# Substitutions in a nanobody designed against a bacterial CoA-binding protein

The target is a bacterial CoA-binding domain-containing protein.

Target sequence: MENLVEDFLKQKRFAVAGSFRNESKYAYKILKTLIKKGYEVFPVNPRMSEVEGKACYKTISDIPYSVDVVNIVTPPLITEGILKECLQKGIKRVWLQPGAESEAAIKFCHDNDIKVIYSMCVMLESLKEERHL

Starting nanobody, numbered sequentially along the chain: EVKLVESGGGLVQPGGSLRLSCAASGSDEEFIRMGWYRQTPGKQRDLVADIYPNGLTNYGDSVKGRFTISRDNTKNTVYLQMNSLKPEDTAVYYCYGIADYDEVYWGQGTQVTVSS

A model of the two together, with the target as the first chain:
Amino acid sequence: MENLVEDFLKQKRFAVAGSFRNESKYAYKILKTLIKKGYEVFPVNPRMSEVEGKACYKTISDIPYSVDVVNIVTPPLITEGILKECLQKGIKRVWLQPGAESEAAIKFCHDNDIKVIYSMCVMLESLKEERHL
Amino acid sequence: EVKLVESGGGLVQPGGSLRLSCAASGSDEEFIRMGWYRQTPGKQRDLVADIYPNGLTNYGDSVKGRFTISRDNTKNTVYLQMNSLKPEDTAVYYCYGIADYDEVYWGQGTQVTVSS
């Protein structure tokens, strides 16, 4: 698990799927933290076109670049749908924030050889480590 | 206030048909996904069907070919046509709607009973 966290945090391109309606939203805080840490970040939300000066994509599939890690900050029902998009796009690393996970979501990742982190906050873990990017 | 109201449940004989409807009120925006789950006593809810604004649909394996989900193009309303009903389709059917990545709504449920 610790080696998996290290593997994910040394990647460069992150998607964050969640609500960005205001700065109190957990997904918004994660987005800002990852930007400050130097990651290339792609916000994903079906209602927004821009967040923090970055284009916001409606779906994972709409991102026109490769993505190394997808951070999911949604209720489990929505998470399970996003994971299907991740599989279709060839995503190999998924980070389910606390509250986004389900037994079905974790099993889906395992069944499709997607590395999955759950029950851990990417924002807190990234702040523990010096960033080399 | 967003509300989902199901209708069309009831008692039907095996081989019969029912049509469920679910209307959303209190939202000006089109839902990004609407659909149905069902629950039998002592079991977890199972996906029955859902539909996206562009008409893409998903079905649970046990209902494929027998059930058809559709939506009203101008309203947040979905319909479930249930044909060739079997006793194992007996359940409470819950409408759901996803308005945003942090907004999921559920209806109160409507009973469907398939029994001779």

All structures and binding effects described here are computed, and only experiment could confirm them.

## 1. Glutamate 30 to isoleucine and aspartate 102 to glutamate

This double mutant is predicted to bind more tightly than the starting design. In CDR1, Ile30 keeps the hydrogen bond to target Arg47, which is made through the backbone. In CDR3, the longer Glu102 keeps the hydrogen bond to target Ser19 and the salt bridges with Arg21 and Lys25. Elsewhere, binder Val104 gains contact with target Leu77, and binder Asp100 loses its hydrogen bond to target Asn45. The contacts do not reveal which substitution helps, and both carry forward in the running best.

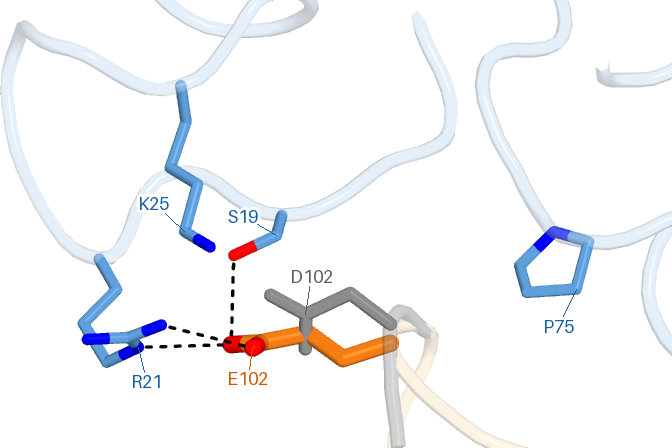
Aspartate 102 to glutamate beside target Ser19, Arg21 and Lys25, with the old side chain gray, the new one orange and target residues blue. The close-ups each come from a single predicted structure, whose polar contacts are dashed; the discussion ignores those that don't recur across predictions.

## 2. Asparagine 58 to tyrosine

The modelled interface is plausibly more stable after this CDR2 substitution. Asn58 has no steady target contact, whereas Tyr58 rests against the helical target residue Lys84 and hydrogen-bonds to its backbone. The ring probably suits the long hydrocarbon stem of the lysine. Binder Ile32 also gains contact with target Thr59, while binder Arg33 meets target Gly81 and hydrogen-bonds to the Ile78 backbone. Tyr58 is retained.

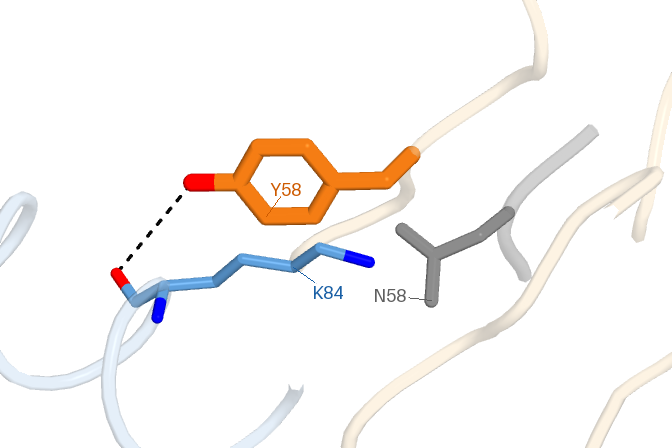
Asparagine 58 to tyrosine beside target Lys84.

## 3. Tyrosine 58 to alanine and tyrosine 96 to phenylalanine

Relative to the running best, this mutant is predicted to bind worse. Ala58 only grazes target Lys84, and the contacts that binder Ile32 and Arg33 gained in mutant 2 disappear. In CDR3, Phe96 lies against target Leu77 as the tyrosine does. Loss of the ring at 58 is the likelier cause, although the pair does not isolate it. Neither substitution is kept.

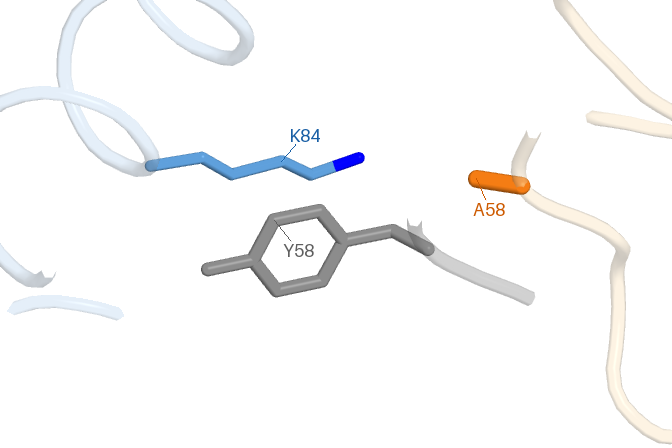
Tyrosine 58 to alanine beside target Lys84.

## 4. Glutamate 29 to phenylalanine

In predicted binding, this CDR1 substitution leaves the nanobody inferior to the running best. Glu29 forms a salt bridge with Arg47 in a target loop. Phe29 can lie against that arginine but cannot balance its charge, which may explain the loss. The recently gained contacts of binder Ile32 and Arg33 vanish here too. Glu29 stays.

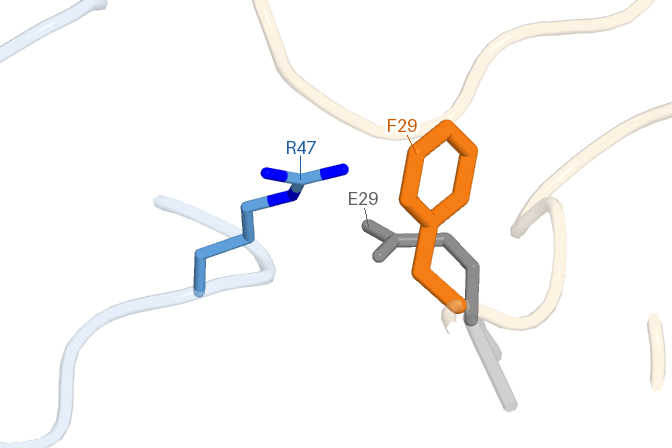
Glutamate 29 to phenylalanine beside target Arg47.

## 5. Arginine 33 to isoleucine

The mutant's computed grip on the target loosens sharply. Arg33, in CDR1, touches target Gly81 and hydrogen-bonds to the backbone of Ile78 in the same helix. Ile33 keeps the Gly81 contact but has no side-chain donor, so the missing polar link is the probable cause. A new contact between binder Tyr58 and target Phe108 does not make up for it, and Arg33 remains.

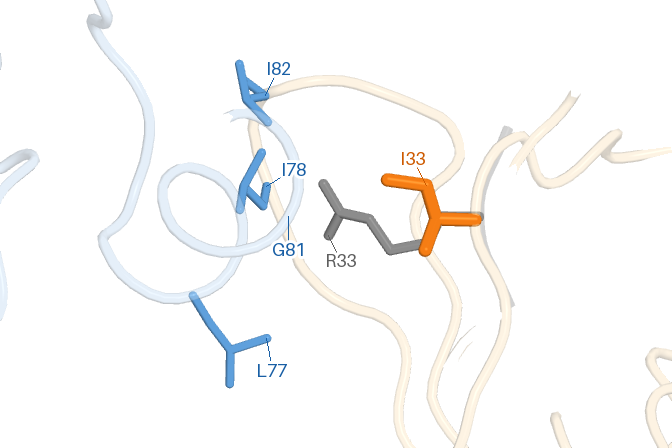
Arginine 33 to isoleucine beside target Leu77, Ile78 and Gly81.

## 6. Tyrosine 58 to serine

This mutant is expected to bind less tightly than the running best. Ser58 makes a hydrogen bond to target Lys84 but lacks the ring that lies along it, and binder Ile32 and Arg33 again lose their added contacts. Together with the asparagine and alanine results, this suggests that position 58 needs a broad surface more than a polar group. Tyr58 is kept.

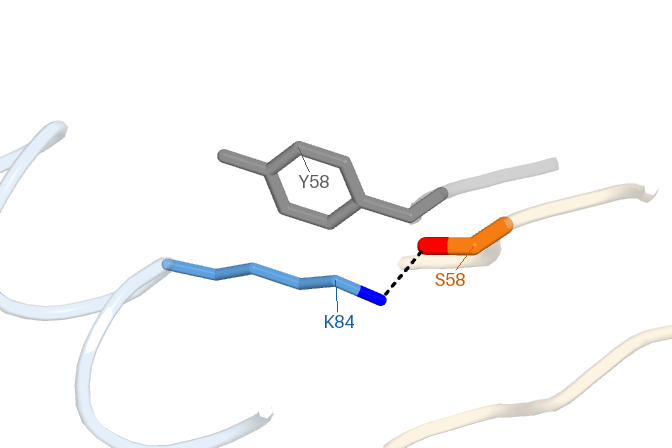
Tyrosine 58 to serine beside target Lys84.

## 7. Asparagine 54 to serine

The predicted interface is about as stable as before. Asn54, in CDR2, hydrogen-bonds to target Gln88, while the shorter Ser54 makes no lasting contact. The bond apparently contributes little, perhaps because water can satisfy both partners equally well. The running best is unchanged.

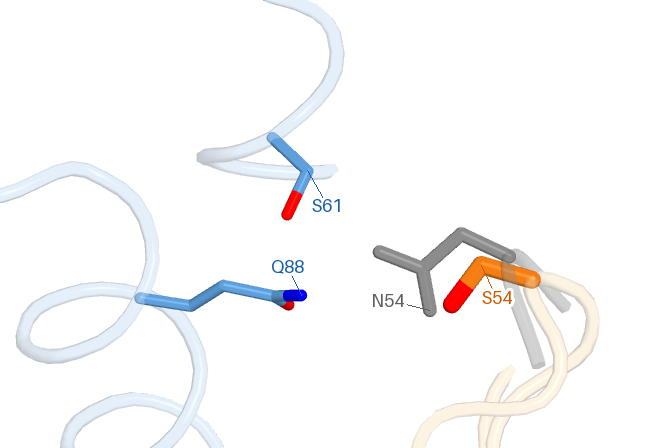
Asparagine 54 to serine beside target Ser61 and Gln88.

## 8. Tyrosine 101 to tryptophan

Compared with the running best, this CDR3 mutant is predicted to bind far worse. Tyr101 sits in a target pocket lined by Ala17, Gly18, Val44, Asn45, Pro46, Thr74, Ile78 and Ile82. Trp101 touches the same residues, so its own contacts do not explain the drop. The larger ring may fit poorly and shift the nanobody, consistent with binder Ile32 losing target Thr59 and binder Arg33 losing Ile78 and Gly81. The substitution is discarded.

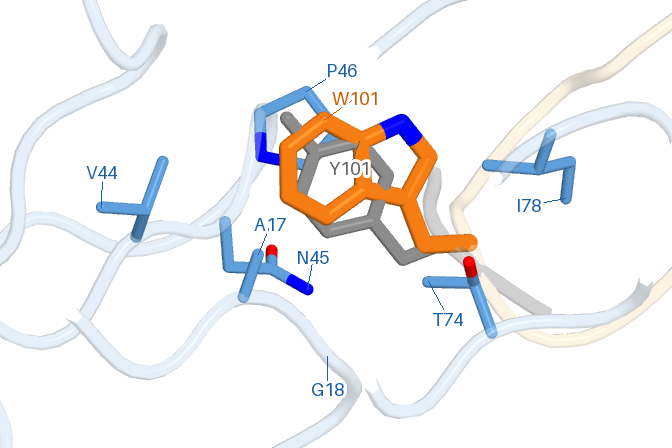
Tyrosine 101 to tryptophan among target Ala17, Gly18, Val44, Asn45, Pro46, Thr74 and Ile78.

## 9. Tyrosine 52 to phenylalanine

For target binding, the prediction ranks this CDR2 mutant above the running best. Both rings lie against target Gly81, Lys84 and Glu85, but phenylalanine gives up the hydrogen bond to the Gly81 backbone. Binder Leu56 gains contact with target Lys84, while binder Tyr58 loses its bond to that residue's backbone. Close packing may matter more on this part of the helix than either hydrogen bond. Phe52 joins the running best.

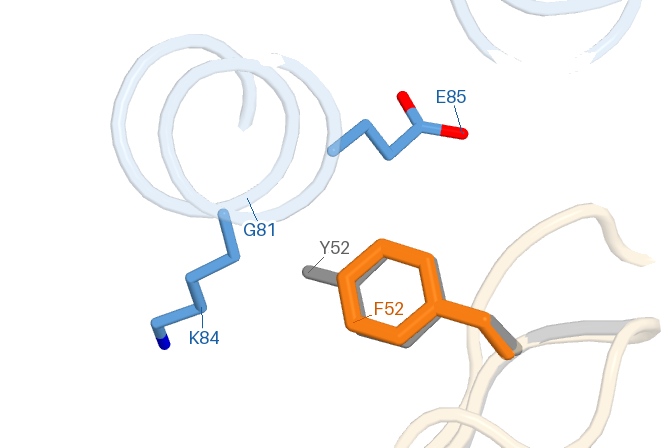
Tyrosine 52 to phenylalanine beside target Gly81, Lys84 and Glu85.

## 10. Tyrosine 58 to asparagine and glutamate 102 to serine

The predicted grip loosens greatly, and the mutant cannot be placed reliably on the target. In the running best, Tyr58 covers target Lys84 and Phe108, and Glu102 engages target Ser19, Arg21 and Lys25. Removing the ring and the negative charge together may weaken separate anchors at once, but their shares are unknown. Both substitutions are dropped.

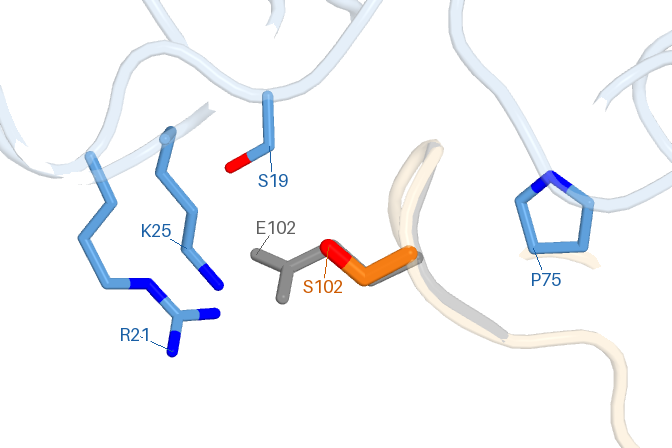
Glutamate 102 to serine beside target Ser19, Arg21 and Lys25.

## 11. Tyrosine 101 to valine and tyrosine 105 to phenylalanine

This CDR3 double mutant is computed to bind less tightly than the running best. Val101 keeps target Gly18, Asn45, Pro46 and Thr74 and picks up Ser19, but no longer reaches Ala17, Val44, Ile78 or Ile82. Tyr105 only brushes target Arg47, and Phe105 has no stable contact. An underfilled pocket is the likelier explanation, though the substitutions are not separated here. Neither carries forward.

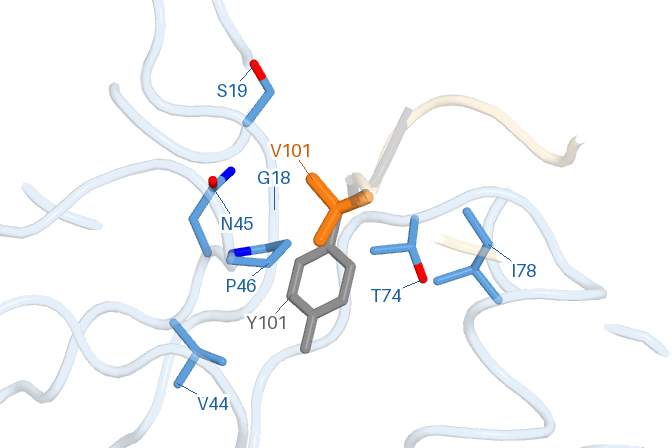
Tyrosine 101 to valine among target Gly18, Ser19, Asn45, Pro46 and Thr74.

## 12. Arginine 33 to isoleucine, with Phe52 present

The modelled interface is plausibly less stable after this substitution. In the current running best, Arg33 hydrogen-bonds to the backbones of target Leu77 and Ile78. Ile33 retains only the Gly81 contact, while binder Asp50 comes to touch target Lys84. The direction matches mutant 5 and again points to the lost hydrogen bonding. Arg33 stays.

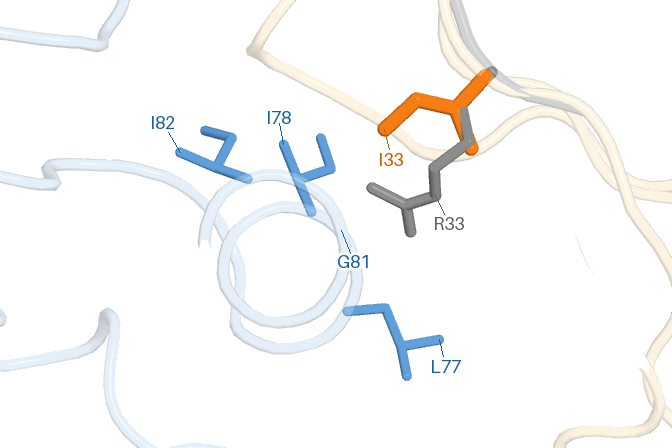
Arginine 33 to isoleucine beside target Leu77, Ile78 and Gly81.

## 13. Arginine 33 to serine

Relative to the running best, this mutant is expected to bind far worse. Ser33 loses both the backbone hydrogen bonds and the contact with target Gly81, although binder Asp50 again meets target Lys84. Serine can donate a hydrogen bond but is probably too short to reach the helix, so polarity alone seems insufficient. It is not adopted.

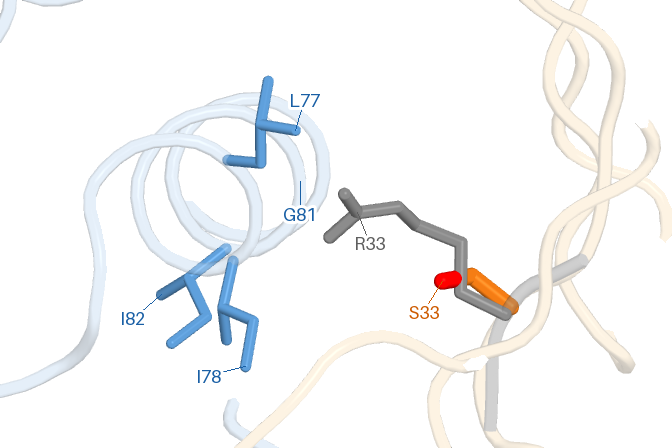
Arginine 33 to serine beside target Leu77, Ile78 and Gly81.

## 14. Arginine 33 to valine and isoleucine 98 to leucine

In predicted binding, this mutant is far inferior to the running best, and no dependable bound arrangement emerges. Valine cannot reproduce the hydrogen bonds of Arg33, and leucine reshapes the CDR3 side chain that rests on target Ile78. The other results at position 33 make the lost arginine a likely contributor, but the effect of Leu98 is unresolved. Neither is kept.

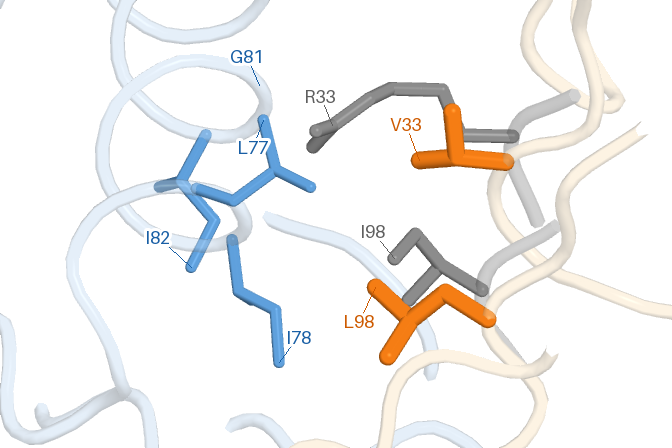
Arginine 33 to valine and isoleucine 98 to leucine beside target Leu77, Ile78 and Gly81.

## 15. Tyrosine 101 to isoleucine

The modelled grip on the target loosens considerably. Ile101 touches target Ala17, Gly18, Asn45, Pro46 and Thr74 but misses Val44, Ile78 and Ile82. Binder Ala99 also loses its backbone hydrogen bond to target Arg47. With smaller and larger replacements both faring poorly, the pocket appears to select for the shape of tyrosine over hydrophobicity alone. Tyr101 remains.

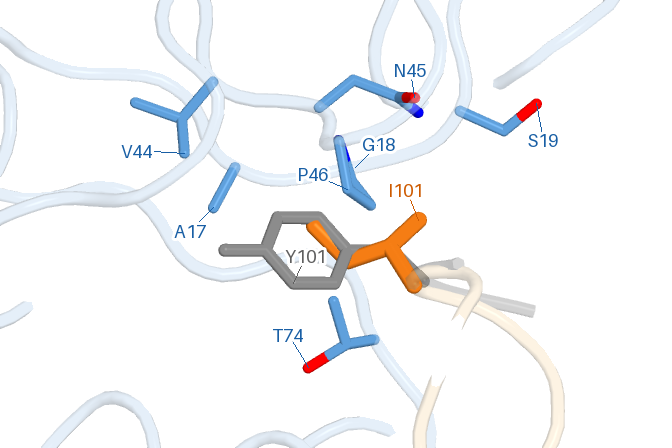
Tyrosine 101 to isoleucine among target Ala17, Gly18, Val44, Asn45, Pro46 and Thr74.

## 16. Isoleucine 98 to valine and aspartate 100 to glycine

This CDR3 double mutant is predicted to bind more tightly than the running best. Val98 keeps the contact with target Ile78. Gly100 gives up the aspartate's salt bridge with target Arg47, but binder Glu103 now forms one, and binder Tyr58 reaches target Leu87. Lost are the links from binder Ile32 to target Thr59, from binder Arg33 to target Ile78, and from binder Glu102 to target Lys25. The smaller residues may let the loop settle more favorably, though neither can be credited alone. Both carry forward.

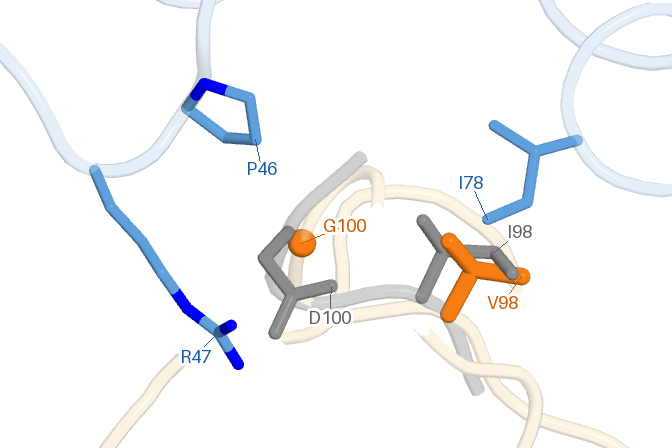
Isoleucine 98 to valine and aspartate 100 to glycine beside target Pro46, Arg47 and Ile78.

## 17. Phenylalanine 52 to tyrosine and glutamate 103 to isoleucine

The computed interface is plausibly less stable with this pair. Tyr52 restores the hydrogen bond to the backbone of target Gly81, whereas Ile103 forfeits the salt bridge with target Arg47 and makes only glancing contact with Ile78. Binder Tyr58 also loses target Leu87. Mutant 9 already favors phenylalanine at 52, so the cost of removing Glu103 is uncertain. Neither substitution is kept.

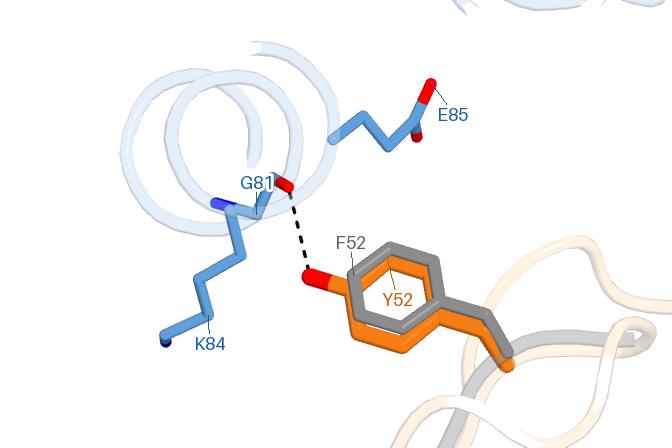
Phenylalanine 52 to tyrosine beside target Gly81, Lys84 and Glu85.

## The final design and what the target favors

The best design overall is mutant 16, which carries Ile30, Phe52, Tyr58, Val98, Gly100 and Glu102. It is predicted to bind far better than the starting nanobody, with a confidently modelled interface.

Final sequence: EVKLVESGGGLVQPGGSLRLSCAASGSDEIFIRMGWYRQTPGKQRDLVADIFPNGLTYYGDSVKGRFTISRDNTKNTVYLQMNSLKPEDTAVYYCYGVAGYEEVYWGQGTQVTVSS

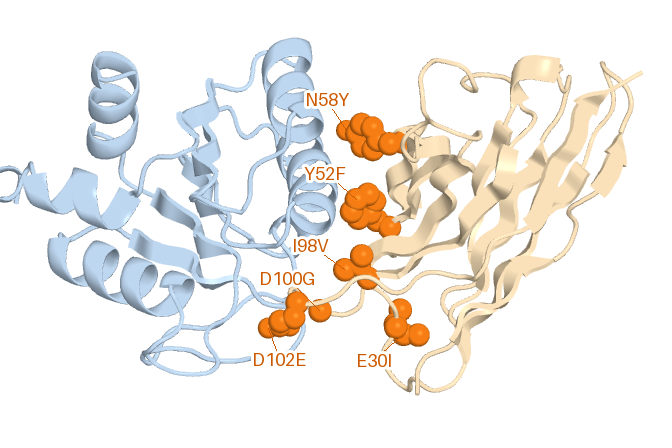
The final complex, with the target pale blue, the binder pale orange and the side chains that differ from the start as orange spheres.

The predictions favor tyrosine at binder position 101, filling the pocket between the target's Ala17, Val44, Pro46, Thr74 and Ile82. They also favor arginine at binder position 33, long enough to hydrogen-bond to the helix backbone at target Leu77. Further along that helix, they favor aromatic rings: binder Phe52 over target Gly81, Lys84 and Glu85, and binder Tyr58 against target Lys84, Leu87 and Phe108. Binder Tyr37, Val98, Val104 and Trp106 cover the hydrophobic target residues Leu77 and Ile78.

Near the target's basic loops, the predictions favor acidic side chains. Binder Glu29, Glu102 and Glu103 pair with target Arg47, and Glu102 also with Arg21, although only the charge at 29 is removed in isolation.

The substitutions to avoid, on these predictions, are tryptophan or branched aliphatic residues at binder position 101, shorter uncharged residues at 33, small residues at 58 and phenylalanine at 29. Not every polar contact needs preserving: the hydrogen bonds from binder positions 52 and 54 appear dispensable, as does the salt bridge from 100 when another acid pairs with target Arg47.